Shaping a nanobody to a helix-turn-helix domain

A surface built from helices and short loops poses a mixed chemical problem: a binder has to cover greasy side chains while finding partners for the charges and backbone groups among them. The target here was such a protein, a Cro/C1-type helix-turn-helix domain from Syntrophomonadaceae. Every structure and outcome below was computed, and none was measured.

Target sequence: MEVDHLGRRIRNLRKASNLSQQDLSQILGVSRSAIASYENGSRYPDHVTLIKMASYFEVSVDYLLGVNTNKSGNQYVVLDEIATMLNQASIHPDEKKQVLQEVNDFFKWKLHHAQHRDRKE

Starting nanobody: QVQLQESGGGLEQPGGSLRLSCATSGVTSSIRRIGWYRQAPGKQRELVATFSRGGRTHYADFVEGRFTISRDNAKNTVYLQMNGLRPEDTAVYYCHALLIGPLSGGPFQYWGQGTQVTVSS

Folding the sequences together gives this model.
């Protein structure tokens, strides 16, 4: 497991949420120095802290860790990521269906444009 | 890809109330967490309250039970009910959204233009 995946993802999520390291530490119930250590890779969060991160940002623990669990090789790794995110998301089953429908519509749109793409792009 | 438009700010007296609104449009199904930040003159922007897609709320400690975040899914609008207003609550209040794509895209953040809340001293 690569340290830069976890630390980088934590920092990116924190910055996209406009949180200081102090802010995130208060949300997670850890010290600011612990957040700094997680982000630079000198220390790993424990299980409780990882679960709190996943819950707060509504991502999977696998997303945070950058773990590739796809058994079909590299061809469709992103589909396994989507399935994992939906399975671990703390949202109502009806909301999961809505998210899937929107992903499906976007995917159809992308495939249509790839099939009819102007070659002068 | 998401647009946020705040309203409901204004001038109030200590102990008064205001309700802020944040109308969302665009690809709103991608929003993982949405909420309110504030910035007083000469201070850094700080988290006030957020609401996740899954229904989890987070409030900054200074809120002390005075503010309530809520959502009207039919109107794609998030509200901040502010009661017991104090002069130190005077700030520009910004709506903020965290978006995370299912293909490991992002994270992305979006801001509204802000609405002024002024509580007389």
């Amino acid at each position: 497991m690569e340290v830069d995946h976890l630390g980088r993802r934590i920092r990116n999520l924190r910055k996209a949420s406009n949180l200081s390291q102090q802010d995130l530490s208060q949300i997670l119930g850890v010290s600011r120095s612990a957040i700094a250590s997680y982000e630079n890779g000198s220390r790993y969060p424990d299980h409780v802290t990882l679960i709190k991160m996943a819950s707060y940002f509504e991502v999977s623990v696998d997303y945070l860790l950058g773990v590739n669990t796809n058994k079909s090789g590299n061809q469709y790794v992103v589909l396994d990521e989507i399935a994992t995110m939906l399975n671990q998301a703390s949202i109502h089953p009806d909301e999961k269906k809505q998210v899937l429908q929107e992903v499906n519509d976007f995917f159809k749109w992308k495939l249509h444009h790839a099939q009819h793409r102007d070659r002068k792009e | 890809q998401v647009q946020l438009q705040e309203s409901g700010g204004g001038l109030e007296q200590p102990g008064g109330s205001l309700r802020l609104s944040c109308a969302t449009s665009g690809v709103t199904s991608s929003i993982r967490r949405i909420g309110w930040y504030r910035q007083a003159p000469g201070k850094q922007r700080e988290l006030v309250a957020t609401f996740s897609r899954g229904g989890r709320t987070h409030y900054a400690d200074f809120v002390e039970g005075r503010f309530t975040i809520s959502r009207d899914n039919a109107k794609n609008t998030v509200y901040l009910q502010m009661n017991g207003l104090r002069p130190e609550d005077t700030a520009v209040y910004y709506c903020h959204a965290l978006l995370i794509g299912p293909l490991s895209g992002g994270p992305f953040q979006y801001w509204g233009q802000g609405t002024q809340v002024t509580v007389s001293s």

Numbering runs sequentially along each chain rather than by an antibody scheme. In the starting model, the binder's CDR1 and CDR2 loops gathered around target Y56 and E58, while CDR3 lay along target N12 to S17 and reached V78. All mutations were in the binder, each set made on the best design so far.

The first design combined R33W, P102Y and Q109M, and was thought to leave the binder far less able to bind the target. Binder R33 had hydrogen-bonded to the backbone of target Y56, P102 had grazed target V78 and M85, and Q109 had rested on target A16. The variant had no reliable pose, and no single mutation could be blamed.

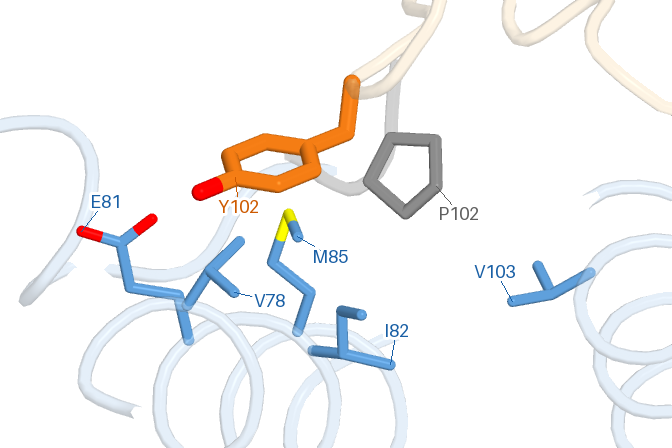
P102Y overlaid on the earlier pose near target V78, E81 and M85, with the old side chain gray, the new one orange and target residues blue. Only one of the repeated predictions is pictured each time, with dashes for its possible hydrogen bonds; the text counts only contacts that most of the models share.

R53S, G101S and P107V together were predicted to reduce affinity. Binder R53 had only brushed target E58 and G101 had no lasting contact, whereas P107 had sat against target N12, L13 and A16. The proline had the most to lose, but the modelled pose was too uncertain to confirm a cause.

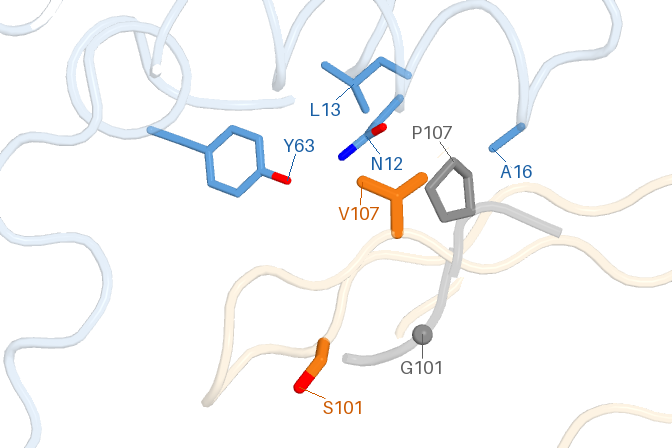
P107V and G101S with target N12, L13, A16 and Y63.

Q109V alone was classed as affinity-reducing in the prediction. The glutamine had lain against target A16, and a short, branched valine may have fitted that spot poorly, although no dependable pose emerged to show it.

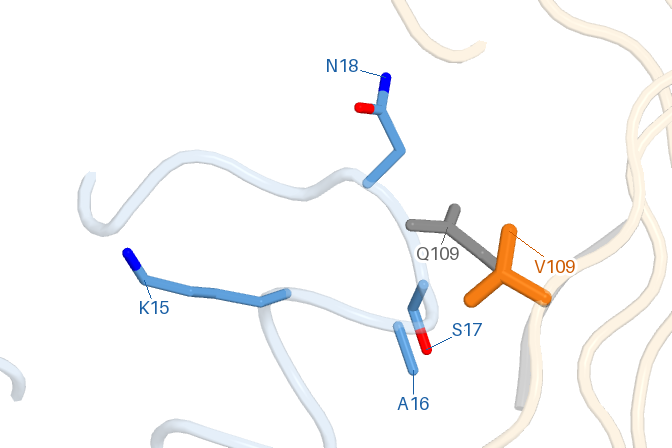
Q109V overlaid on the earlier pose beside target K15 to N18.

Judged against the starting design, P102F had a firmer predicted hold. Where proline had skimmed the target, phenylalanine settled against target V78 and its backbone hydrogen-bonded to target E81. The pose shifted, giving binder R53 a hydrogen bond to target T84 and taking binder I100 off target L13. Better cover of the greasy valine may have helped, as may the shift itself. P102F was carried forward.

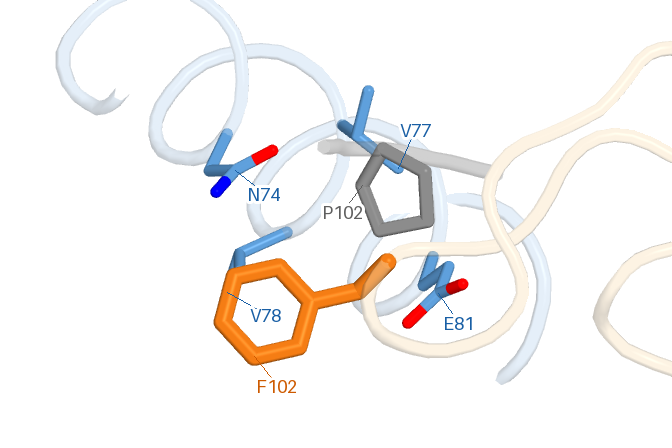
P102F near target V77, V78 and E81, with the old binder overlaid on the new pose.

P107V, now on its own, was thought to leave the binder much less able to bind, with no trustworthy pose. Valine is hydrophobic too, so the proline probably offered something more: its ring restrains the backbone and may have held CDR3 in shape against target N12, L13 and A16.

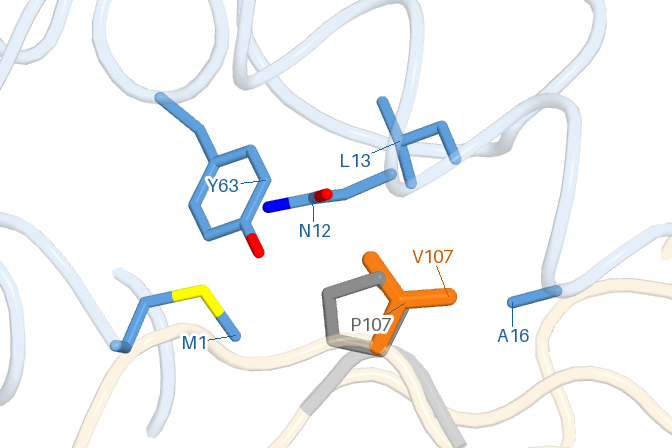
P107V overlaid on the earlier pose near target N12, L13 and A16.

L99A, compared with the best design so far, was predicted to enhance affinity and was kept. Neither leucine nor alanine touched the target consistently, so the contacts did not explain the gain.

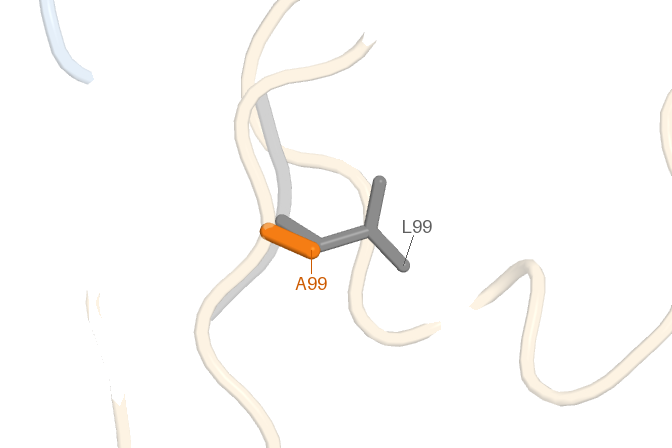
L99A, with no target residue close enough to be drawn.

The prediction marked L103P as affinity-reducing. The leucine had only grazed target N74, and the proline lay against target N70, S72 and G73, but binder F102 came off target V78. The new polar neighbours seemed a poor trade for that hydrophobic contact.

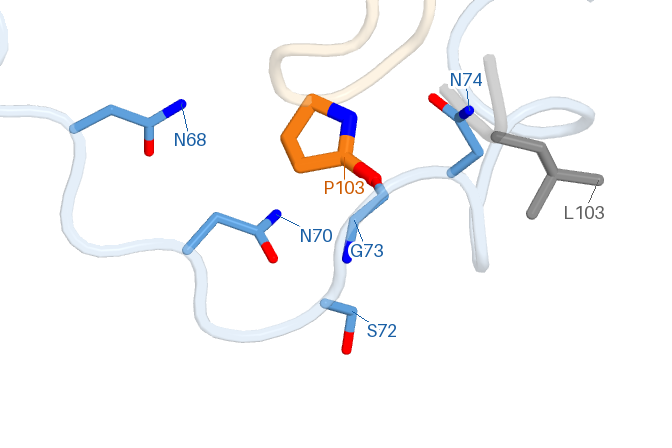
L103P near target N70, S72, G73 and N74, with the old binder overlaid on the new pose.

With P107N, the modelled hold was far looser and the pose unresolved. A polar replacement thus fared as poorly as a greasy one, supporting the inference that the proline ring itself suited the patch around target L13.

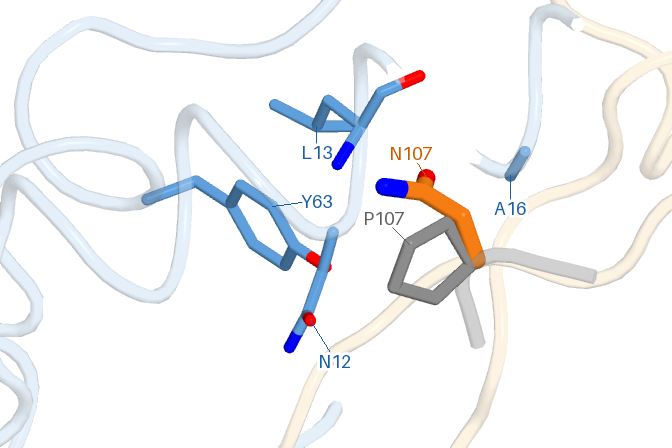
P107N overlaid on the earlier pose near target N12, L13 and A16.

The L98G variant was thought to be far less able to bind the target. The leucine had nestled against target A16 and F57. Glycine removes that hydrophobic side chain and loosens the backbone, and either change could explain why no convincing pose remained.

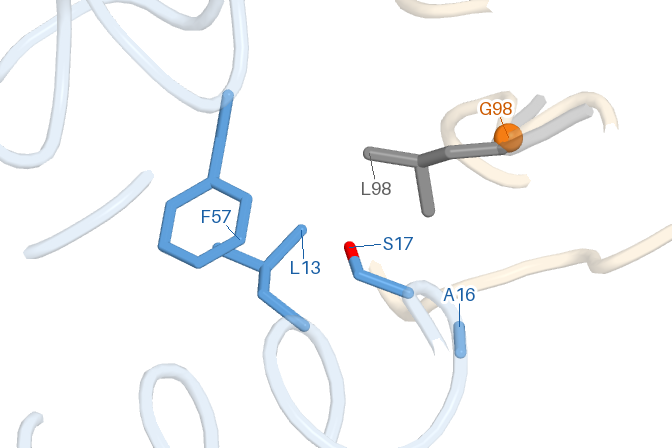
L98G overlaid on the earlier pose near target L13, A16 and F57.

R32H was predicted to reduce affinity. The arginine had rested on target E58, hydrogen-bonded to its backbone and formed a salt bridge with target D80. Histidine kept the E58 contacts and added a hydrogen bond to the backbone of target F57, but lost the salt bridge. The pose moved, bringing binder V27 onto target D80, E81 and T84 and drawing binder R53 off E58. A shorter, mostly uncharged side chain apparently suited this acidic area less well.

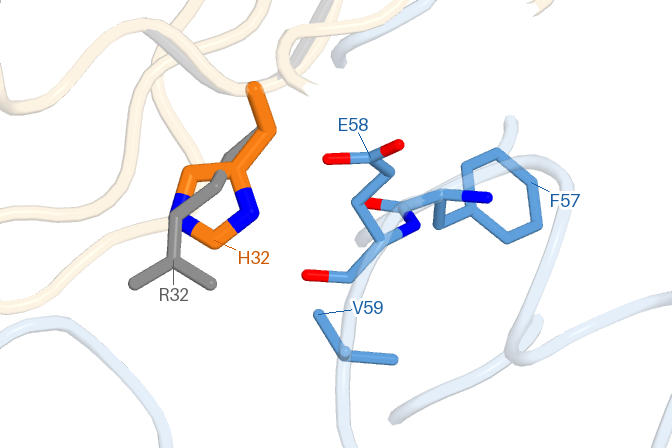
R32H beside target F57, E58 and V59, with the old binder overlaid on the new pose.

F108M came out as affinity-neutral in the calculation. Both side chains merely brushed target A16. Contacts appeared elsewhere, including a backbone hydrogen bond from binder G105 to target Y63, but brought no net benefit, and the mutation was not kept.

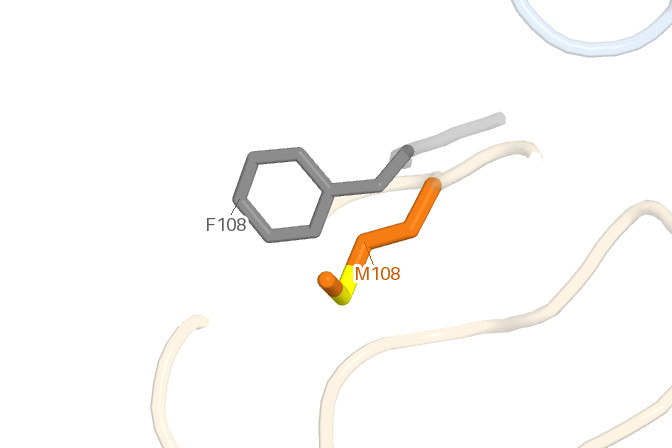
F108M, with no target residue near enough to be shown.

Judged against the best design so far, S29F, S52Y and R53K together gave a much looser predicted hold. Binder S29 had touched target E81, S52 had hydrogen-bonded to target E58, and R53 had engaged target E58, D80 and T84. Aromatic rings in place of small serines might have crowded the interface, but the pose was uncertain and the effects could not be separated.

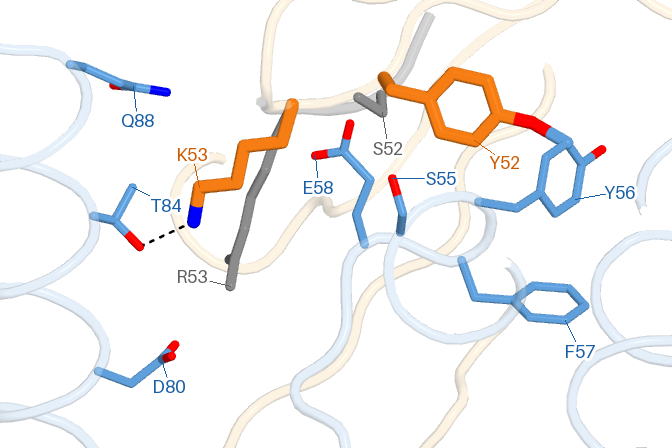
R53K and S52Y near target Y56, E58, D80 and T84.

G105R, G106E and F108L together were thought to leave the binder better able to bind. The two glycines had scarcely reached the target. Binder R105 now lay on target Y63 and V77, hydrogen-bonded through its backbone to Y63 and formed a salt bridge with target E81, though it came close to the like charge of target R9. Binder E106 paired with target R8 and hydrogen-bonded to target N12, while L108 still only grazed target A16.

Elsewhere, binder R32 gained a salt bridge to target E81, binder L98 and I100 reached target L13 and V59 respectively, and binder P107 left A16. Matching charges offered a plausible explanation, but no mutation was tested alone. All three were carried forward.

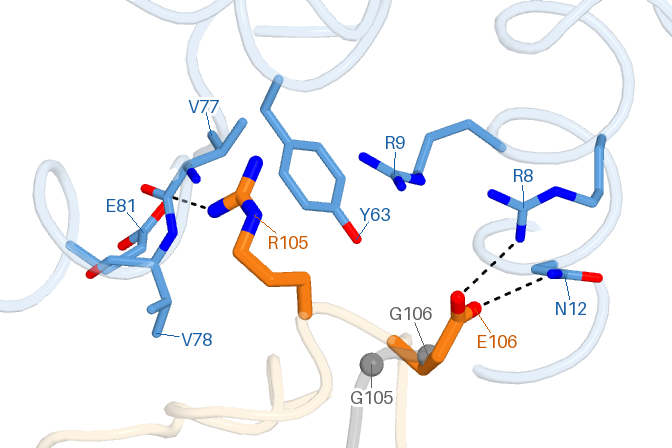
G105R and G106E with target R8, R9, N12, Y63, V77 and E81.

R32K was predicted to preserve affinity and was not adopted. Lysine still lay on target E58 but gave up the hydrogen bond to its backbone and the salt bridge to target E81, while binder R53 and L98 also lost contacts. Those particular bonds therefore seemed dispensable when the side chain stayed long and positive.

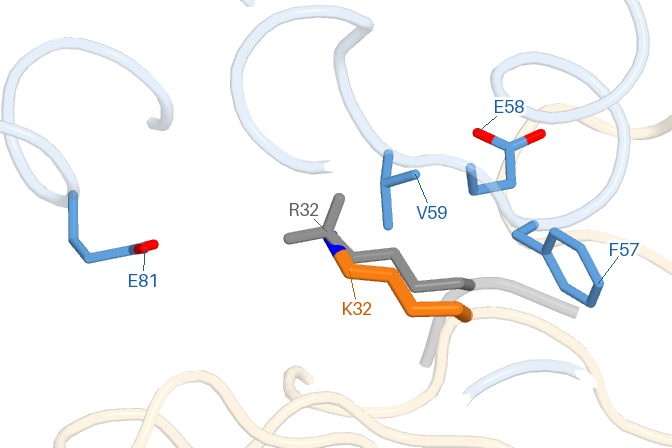
R32K near target F57, E58, V59 and E81.

The computed verdict on H96T was strongly affinity-reducing. The histidine had hydrogen-bonded to the backbone of target A16 and pressed against target S17. Threonine can also donate a hydrogen bond but was probably too short, though no secure pose was available to check.

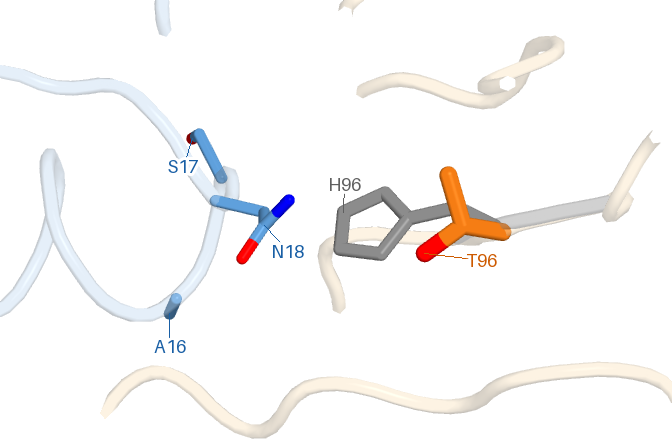
H96T overlaid on the earlier pose beside target A16, S17 and N18.

Against the best design so far, R32Q had a looser predicted hold. Glutamine only skimmed target F57 and E58, lacking arginine's hydrogen bond and salt bridge, and binder R53, L98 and R105 each lost a contact. With lysine tolerated and both histidine and glutamine disfavored, positive charge with reach was the likeliest requirement.

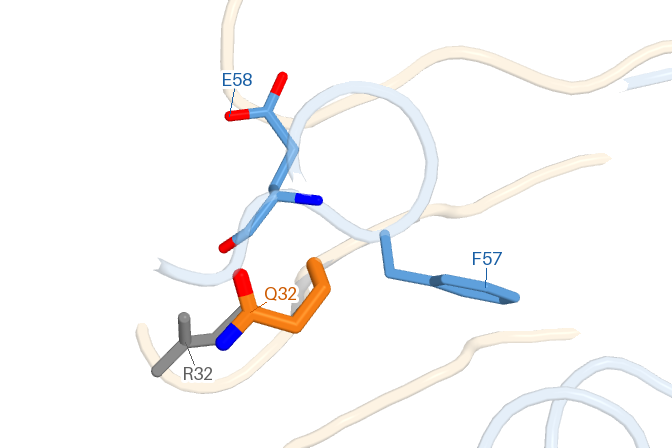
R32Q beside target F57 and E58, with the old binder overlaid on the new pose.

R105L, P107M and L108I together were thought to leave the binder far less able to bind, and gave no credible pose. Leucine could not reproduce the salt bridge from binder R105 to target E81, and the proline against target N12 and L13 was gone, while position 108 had little contact to lose. Earlier results made the proline a suspect, without clearing the others.

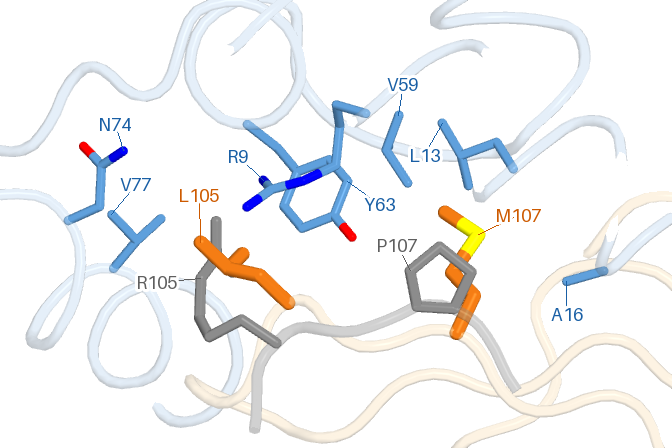
R105L and P107M overlaid on the earlier pose near target R9, L13, Y63 and V77.

R53E was predicted to leave affinity about the same and was not kept. Glutamate rested on target E58 as arginine had, although binder R32 lost its salt bridge to target E81 and binder L98 left target L13. Tolerance of a reversed charge suggested that position 53 relied little on charge in this design.

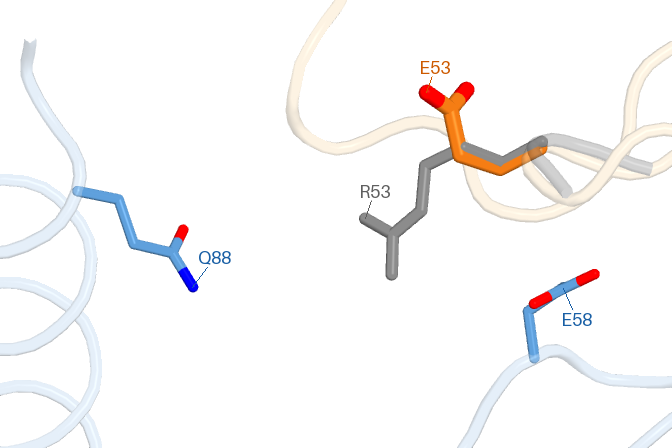
R53E with target E58 and Q88.

The best design overall carried L99A, P102F, G105R, G106E and F108L. It was predicted to bind far better than the start, with moderate confidence in its interface. F102 was no longer among its steady contacts, so the reason for a gain may not persist as a design changes.

Final nanobody: QVQLQESGGGLEQPGGSLRLSCATSGVTSSIRRIGWYRQAPGKQRELVATFSRGGRTHYADFVEGRFTISRDNAKNTVYLQMNGLRPEDTAVYYCHALAIGFLSREPLQYWGQGTQVTVSS

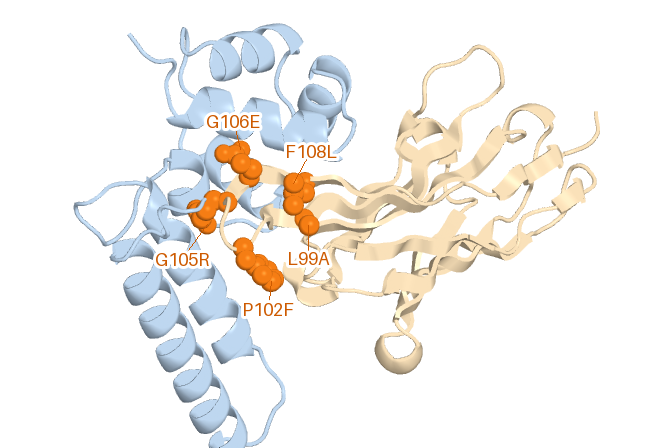
The final complex, with the target pale blue, the binder pale orange and the side chains that differ from the start as orange spheres.

For this target, the predictions favor a CDR3 with leucine at 98 against target L13, A16 and F57, proline at 107 against target N12 and L13, and histidine at 96 reaching the target backbone at A16. They prefer glutamine to valine at binder 109, alanine to leucine at 99, and a long, positive side chain at 32 near target E58. As a group with L108, they favor binder R105 facing target E81 and binder E106 facing target R8. Binder R33 and S52 also hydrogen-bonded to target Y56 and E58, but were never changed alone, while positions 53 and 108 appeared more forgiving. The changes to avoid, by these predictions, are replacing P107, shrinking L98 or H96, removing the charge at 32 and putting proline at 103.